# Binding a cyanobacterial putative endonuclease

The target was a putative restriction endonuclease domain-containing protein from Chroococcales.

Target sequence: MSRNLLVALYTGLKNQPYAVFVTDQRLWIPERRMATYPDIMVMPEPLTYQEGRKDTLINPVLITEVLSAATASYDREEKFAAYRTIATFQEYLLISQEKCYIEHFQKEGAPQSGSMRDRWLFRAYESDTIIHLNFLGIQIVIADVYYKIILENN

Starting minibinder: RRHERFERALRRALRELPPPGSSIIIEFDGPNRIRVIDSNGTVMIVEFDDNEDLIRYVRYRERQ

Predicted complex (target, then binder):
């Protein structure tokens, strides 16, 4: 799943000032003083690193996590809450390994004057459809993400 | 476990509003409250106290 999504993102973002990272790229979250390794991230170019480091990025636009049965709900919820503290963070994808199922959270515009609410548009995709990553301006075909993937309940 | 209750409540709210494929708005109002709004204007508010016990669950339709 991560490899298929990497290909889709890389291809869709061709000639745009974004870089795509899969697994093993460290992300620092200053407000939570924590580091994570998201399954996939999209970063604007030029890349911005944590001060004093060349191996840690700080400004993702898109984060994707591939869900597993071993992943505790605590870790998933805590991660999304932590990611929402990142000012550049605009789109979040949660990809199921158990079925053809993807959740998409998209940040609703910049906060308006007087609003303190953290506001996100959510849509779940359960069939062979297309996800519109509206901030990035690209589309992801769900069937491509699951191409040649053996699901737990097949 | 605290986050399991919150996430379970969020997933229940997402399941009770429009079926998959419909867009909804989720507003996170601090660590203990969510507000979920479907495309029909139906609003669900779920709130927990510091012990993650449910203290508020409201469902209503906003006026057009």
């Amino acid at each position: 799943m991560s490899r298929n999504l990497l290909v889709a993102l890389y291809t869709g973002l061709k000639n745009q000032p974004y870089a795509v990272f899969v697994t093993d790229q460290r992300l620092w979250i200053p407000e939570r003083r924590m580091a994570t390794y998201p399954d996939i991230m999209v970063m604007p170019e030029p890349l911005t690193y944590q001060e004093g480091r060349k191996d840690t990025l700080i400004n993702p636009v898109l984060i994707t996590e591939v869900l597993s049965a071993a992943t505790a709900s605590y870790d998933r919820e805590e991660k999304f809450a932590a990611y929402r503290t990142i000012a550049t963070f605009q789109e979040y994808l949660l990809i199921s390994q158990e079925k053809c199922y993807i959740e998409h959270f998209q940040k609703e515009g910049a906060p308006q004057s007087g609003s303190m609410r953290d506001r996100w548009l959510f849509r779940a995709y359960e069939s062979d459809t297309i996800i519109h990553l509206n901030f990035l301006g690209i589309q992801i075909v769900i069937a491509d993400v699951y191409y040649k993937i053996i699901l737990e309940n097949n | 476990r605290r986050h399991e209750r919150f996430e379970r409540a969020l997933r229940r709210a997402l399941r009770e509003l429009p079926p998959p494929g419909s867009s909804i708005i989720i507003e996170f109002d601090g660590p203990n409250r969510i507000r979920v709004i479907d495309s029909n204007g139906t609003v669900m508010i779920v709130e927990f106290d510091d012990n993650e016990d449910l203290i508020r669950y409201v469902r209503y339709r906003e006026r057009q």

All structures and binding effects here were computed and would need experiments to confirm them.

## The paired strands

The first mutant carried F28E. In the binder's first strand, F28 lay against target F80, R84, D118 and W120 and shared a backbone hydrogen bond with D118. The edit was predicted to impair binding, and no reliable complex emerged. A carboxylate was probably a poor substitute for a ring beside the target's aromatic residues.

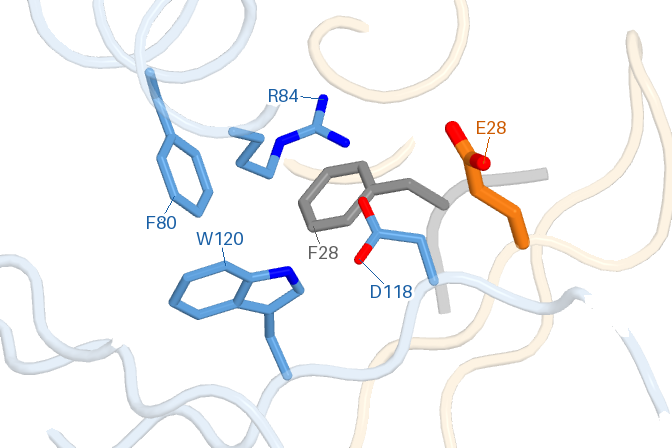
F28E is shown with target F80, R84, D118 and W120, the old side chain gray, the new one orange and the target blue. Throughout, dashed lines are the polar contacts of just the one model drawn; the text goes by what most predictions agree on, which may be fewer bonds.

H3M and I26T replaced a histidine touching target E77 and an isoleucine that met target F105 and F122 while pairing its backbone with W120. Predicted binding was impaired, with the binder's placement uncertain. Threonine may have been too small and polar for these rings, though H3M could have contributed.

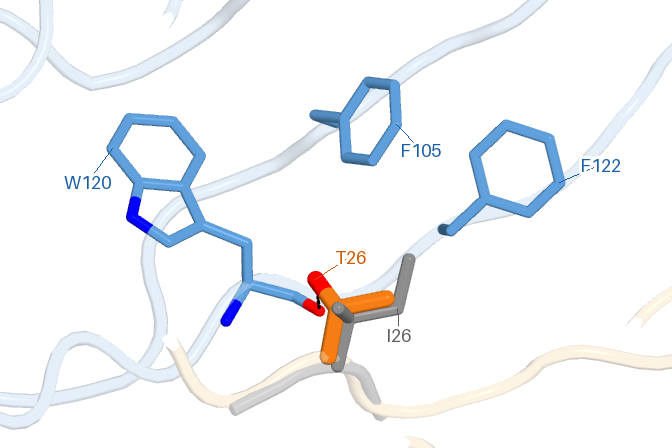
I26T is shown with target F105, W120 and F122.

I24V and E27Y altered the strand's contact with target F122 and its salt bridges to R117 and R119. The mutant was predicted to leave binding about the same. Valine kept the packing and backbone bond to F122, and tyrosine hydrogen-bonded to R119, suggesting that the salt bridges were replaceable.

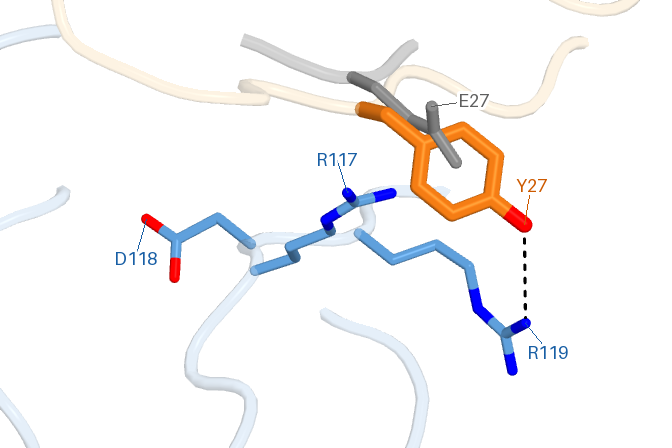
E27Y is shown with target R117, D118 and R119.

Next came E4Y, R11A, S23D and E27L. Binder helix residue E4 had no lasting partner, R11 lay near target R76, S23 touched L121, and E27 bridged to the arginines. Little change in binding was predicted. The new Y4, A11 and L27 touched target E78, E77 and R119 respectively, and D23 formed a salt bridge with R123. Gains and losses may have cancelled.

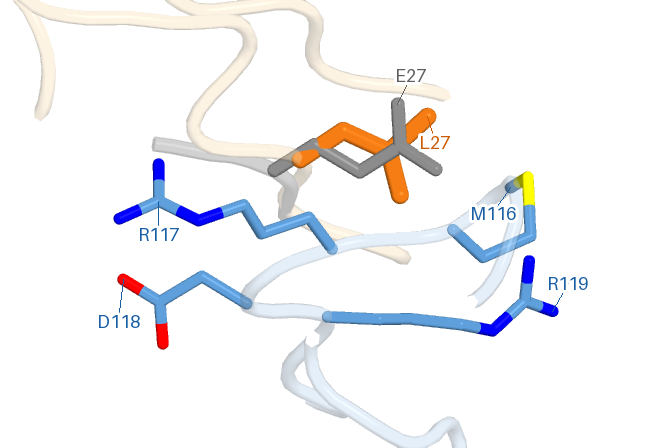
E27L is shown with target residues M116 through R119.

## The connecting loop and the aromatic patch

P18S changed a binder loop residue that had no persistent target contact. It was predicted to improve binding, and this mutant became the best design so far. Serine touched target F122, and binder I25 took over from S23 against L121. Removing proline's backbone constraint may have helped the loop settle.

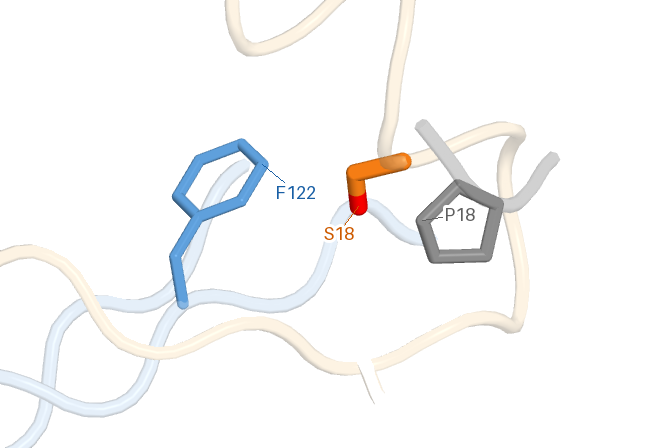
P18S is shown with target F122.

I25A and I26K replaced strand residues resting on target R119 and L121, and on F105 and F122, respectively. The pair was predicted to impair binding severely, leaving no dependable arrangement. Likely costs were lost packing at position 25 and a charge among aromatic rings at 26.

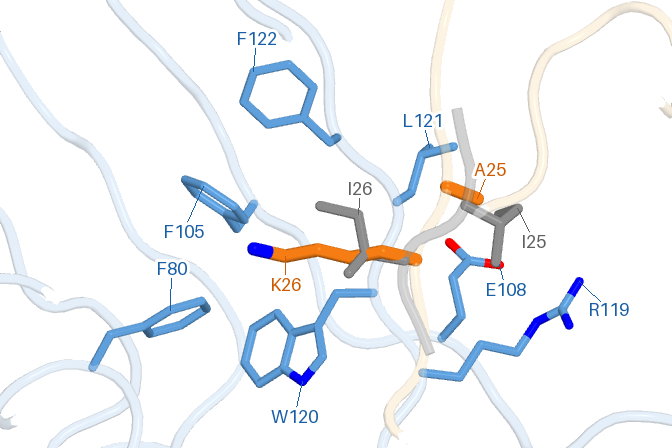
I26K and I25A are shown with target residues including F105, R119, L121 and F122.

R11F was combined with S23D. Binder R11 bridged to target E103 but lay near the positive R76, while S23 only grazed L121 through R123. Binding was predicted to improve, and both edits were kept. F11 nestled against target E77, F80, L94 and F105, D23 bridged to R123, and binder E7 gained a salt bridge with R84. Because S23D with alanine at 11 had brought no net gain in an earlier combination, filling the hydrophobic patch seemed the likelier cause.

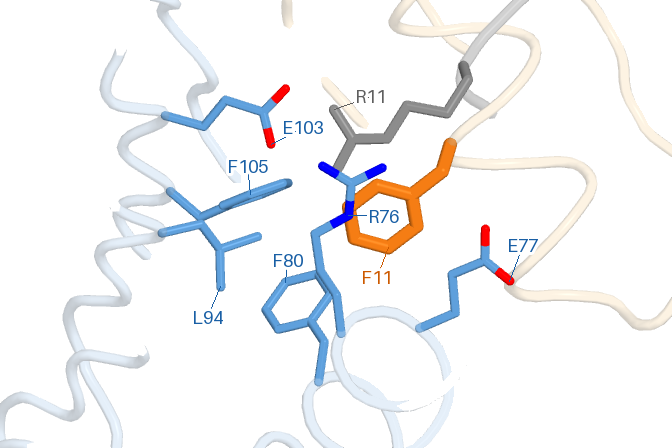
R11F is shown with target R76, E77, F80, L94, E103 and F105.

L14N and G21R changed a binder helix residue lying on target F105 and F122 and a loop glycine whose backbone bonded to A124. The mutant was predicted to impair binding. R21 reached target R123 and E126, but N14 held no lasting contact and the binder shifted. The new polar links apparently could not offset the lost leucine packing and glycine backbone bond.

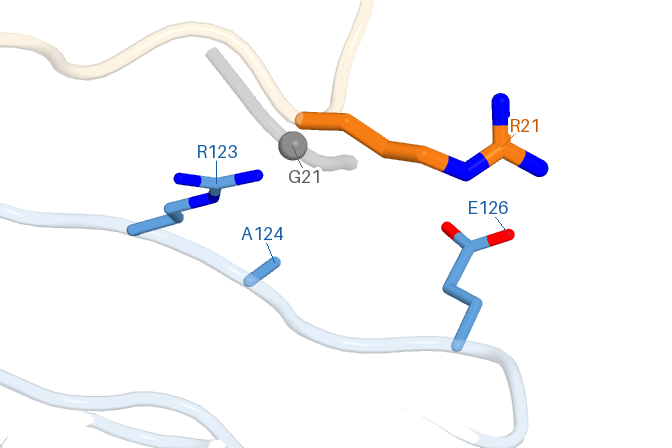
G21R is shown with target R123, A124 and E126.

## Where helix and strand meet the target

Another mutant combined E7L, R15F, I26L and F28L. Binder E7 contacted target E77, A81 and R84, R15 skimmed E77, and I26 and F28 flanked W120. A large impairment of binding was predicted, with no trustworthy complex. Both strand positions stayed hydrophobic, so shape may have mattered, although the helix edits could also have been responsible.

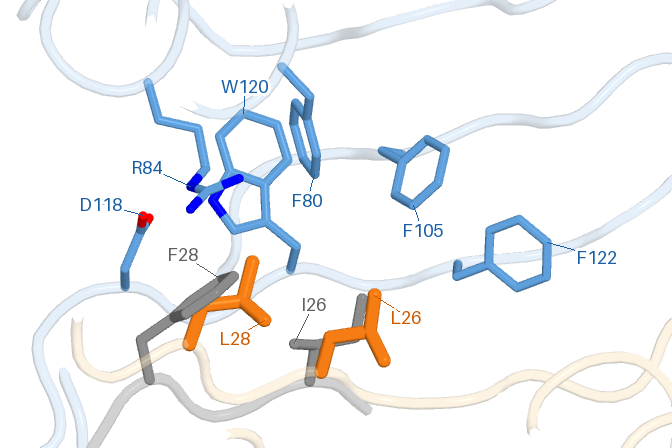
I26L and F28L are shown with target F80, R84, F105, D118, W120 and F122.

L10F, F11A, D23I and I25M came together. Binder L10 touched target F80, F11 filled the hydrophobic patch, D23 bridged to R123, and I25 brushed the target strand. The set was predicted to impair binding relative to the best design so far. The binder moved, placing F10 on target F105 and M25 on R119 and L121, while A11 lost contact and I23 retained only L121. A ring at 10 apparently did not make up for the losses.

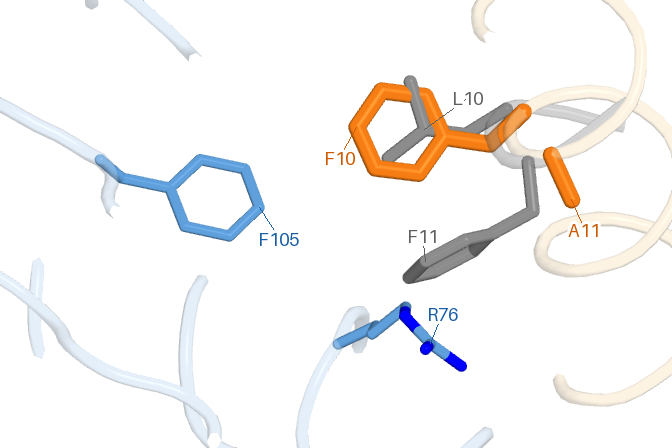
F11A and L10F are shown with target R76 and F105.

F11S and L14F exchanged binder helix residues that both touched target F105. Here the prediction was impaired binding. F14 kept leucine's partners, F105 and F122, but S11 merely grazed R76 and E77. This again suggested a need for bulk at 11.

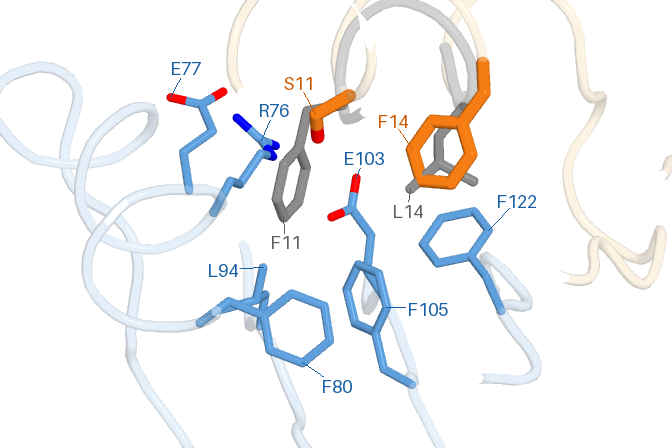
F11S and L14F are shown with target residues including E77, F80, F105 and F122.

## The polar rim

E4R, P19V, S22Q and S39E changed binder residues with little or no target contact; S22 just brushed F122 and R123. Together they were predicted to improve binding, and all were carried forward. R4 lay against target Y74 and formed a salt bridge with E78, while the other new residues made glancing contact at most. Charge complementarity was a plausible reason, though E4R was never tried alone.

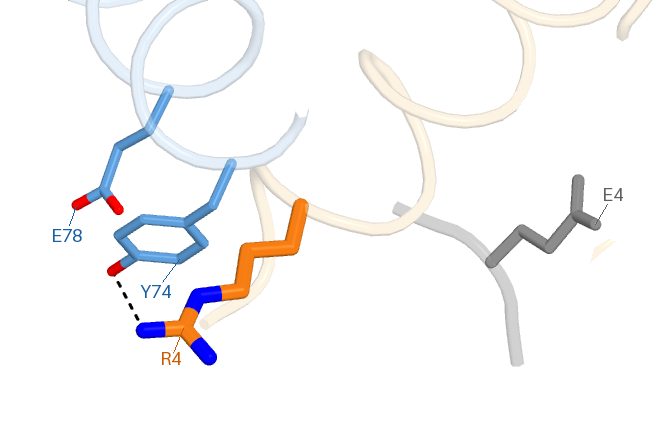
E4R is shown with target Y74 and E78.

D23Q and G30S replaced the binder's partner for target R123 and a glycine skimming S115 and R117. Predicted binding hardly changed. Q23 still touched L121 without the salt bridge, S30 stayed clear, and binder D29 bridged to R117. The R123 bridge thus appeared dispensable, or was compensated.

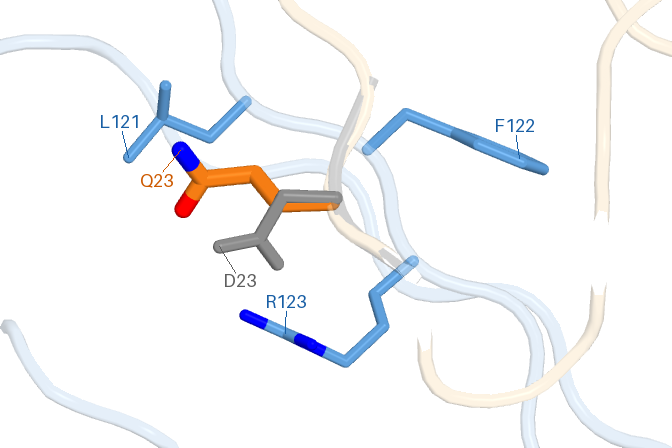
D23Q is shown with target L121, F122 and R123.

R4Y, E7M, I26R and E27Y removed binder salt bridges to target E78, R84 and R119, along with the isoleucine against F105 and W120. This mutant was predicted to impair binding greatly, and its placement was unresolved. Tyrosine had been tolerated at 4 and 27 before, so arginine among the rings was the leading suspect, with E7M also possible.

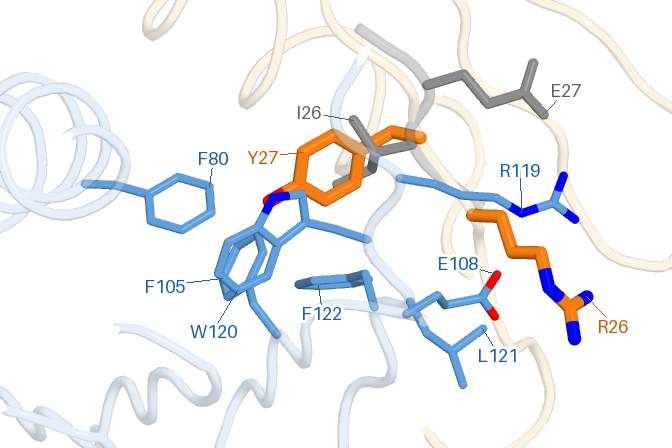
I26R and E27Y are shown with target residues including F105, R119, W120 and F122.

In the mutant with H3T, R15E, D29Q and N51D, the original H3 had touched target R32, R15 neighboured R76, D29 grazed S115 and R117, and N51 had no partner. Binding was predicted to stay much the same. T3 only brushed R32 and A81, and the others made no lasting contact, consistent with peripheral roles.

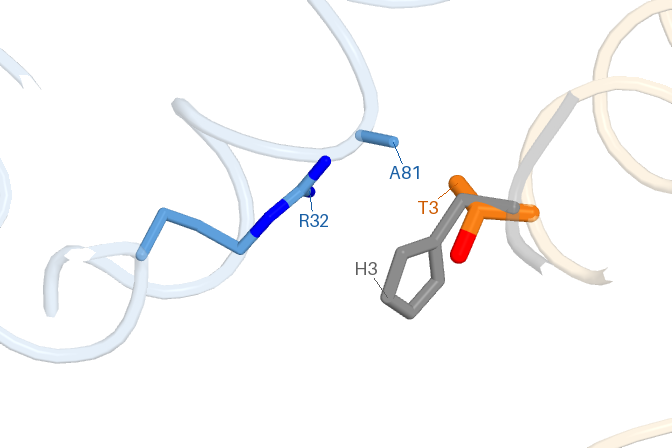
H3T is shown with target R32 and A81.

## The facing helices

E7Y, L10N, F11Y and G30K altered the binder's contacts with target R84, F80 and F105, plus the glycine near R117. No appreciable change in binding was predicted. Y7 spread across target Y74, E77, E78 and A81, N10 touched E77, Y11 hydrogen-bonded to R76, and K30 stayed free. These contacts may have balanced the packing that positions 10 and 11 gave up.

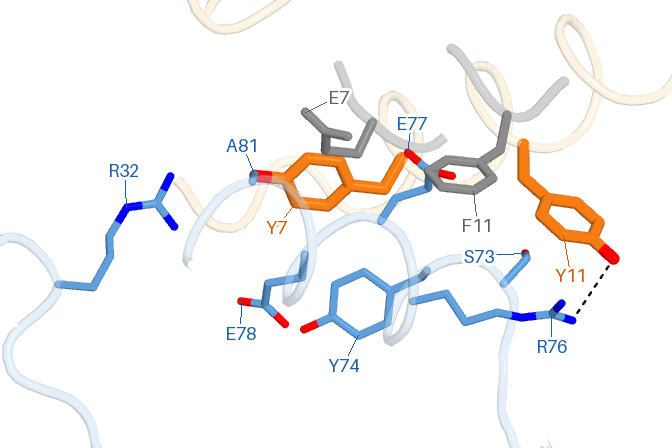
E7Y and F11Y are shown with target residues including Y74, R76, E77 and A81.

F6I, E7S, I25L and N40A followed. Binder F6 and N40 had no steady partners, E7 touched target E77 and A81 and bridged to R84, and I25 rested on R119. The combination was predicted to improve binding and was kept. S7 hydrogen-bonded to the backbone of E77, L25 still met R119, and I6 and A40 stayed out of contact. Removing an acid beside E77 may have helped, but the contacts did not single out a cause.

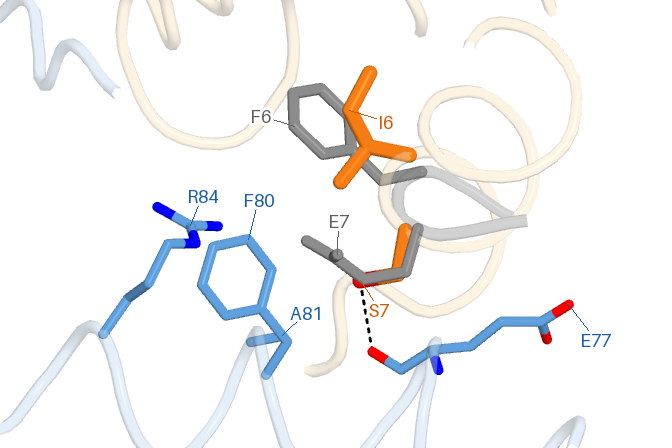
E7S and F6I are shown with target E77, F80, A81 and R84.

## The assembled interface

That last mutant was the best overall, with a confidently modelled interface and far better predicted binding than the start. It carried E4R, F6I, E7S, R11F, P18S, P19V, S22Q, S23D, I25L, S39E and N40A.

Final minibinder: RRHRRISRALFRALRELSVPGQDILIEFDGPNRIRVIDEAGTVMIVEFDDNEDLIRYVRYRERQ

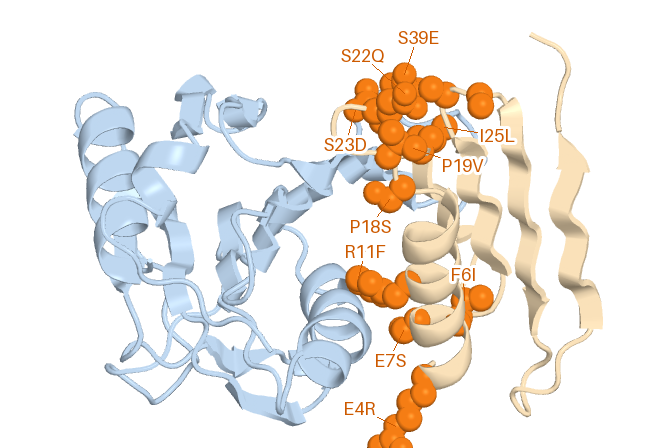
The final complex is shown with the target pale blue, the binder pale orange and the changed side chains as orange spheres.

The predictions favored backbone pairing of binder G21, I24, I26 and F28 with target A124, F122, W120 and D118. They also favored hydrophobic cover over target F80, F105, W120 and F122, supplied by isoleucine at binder position 26, phenylalanines at 28 and 11, and leucine at 14. At the rim, the favored design placed arginine at 4 opposite target E78 and serine at 7 beside E77, while positions 23 and 27 tolerated uncharged residues.

The changes to avoid were charge at 26 or 28, shrinking F11, and disturbing L14 or G21. Every mutant that replaced I26 or F28 was predicted to impair binding, although only F28E was tried in isolation.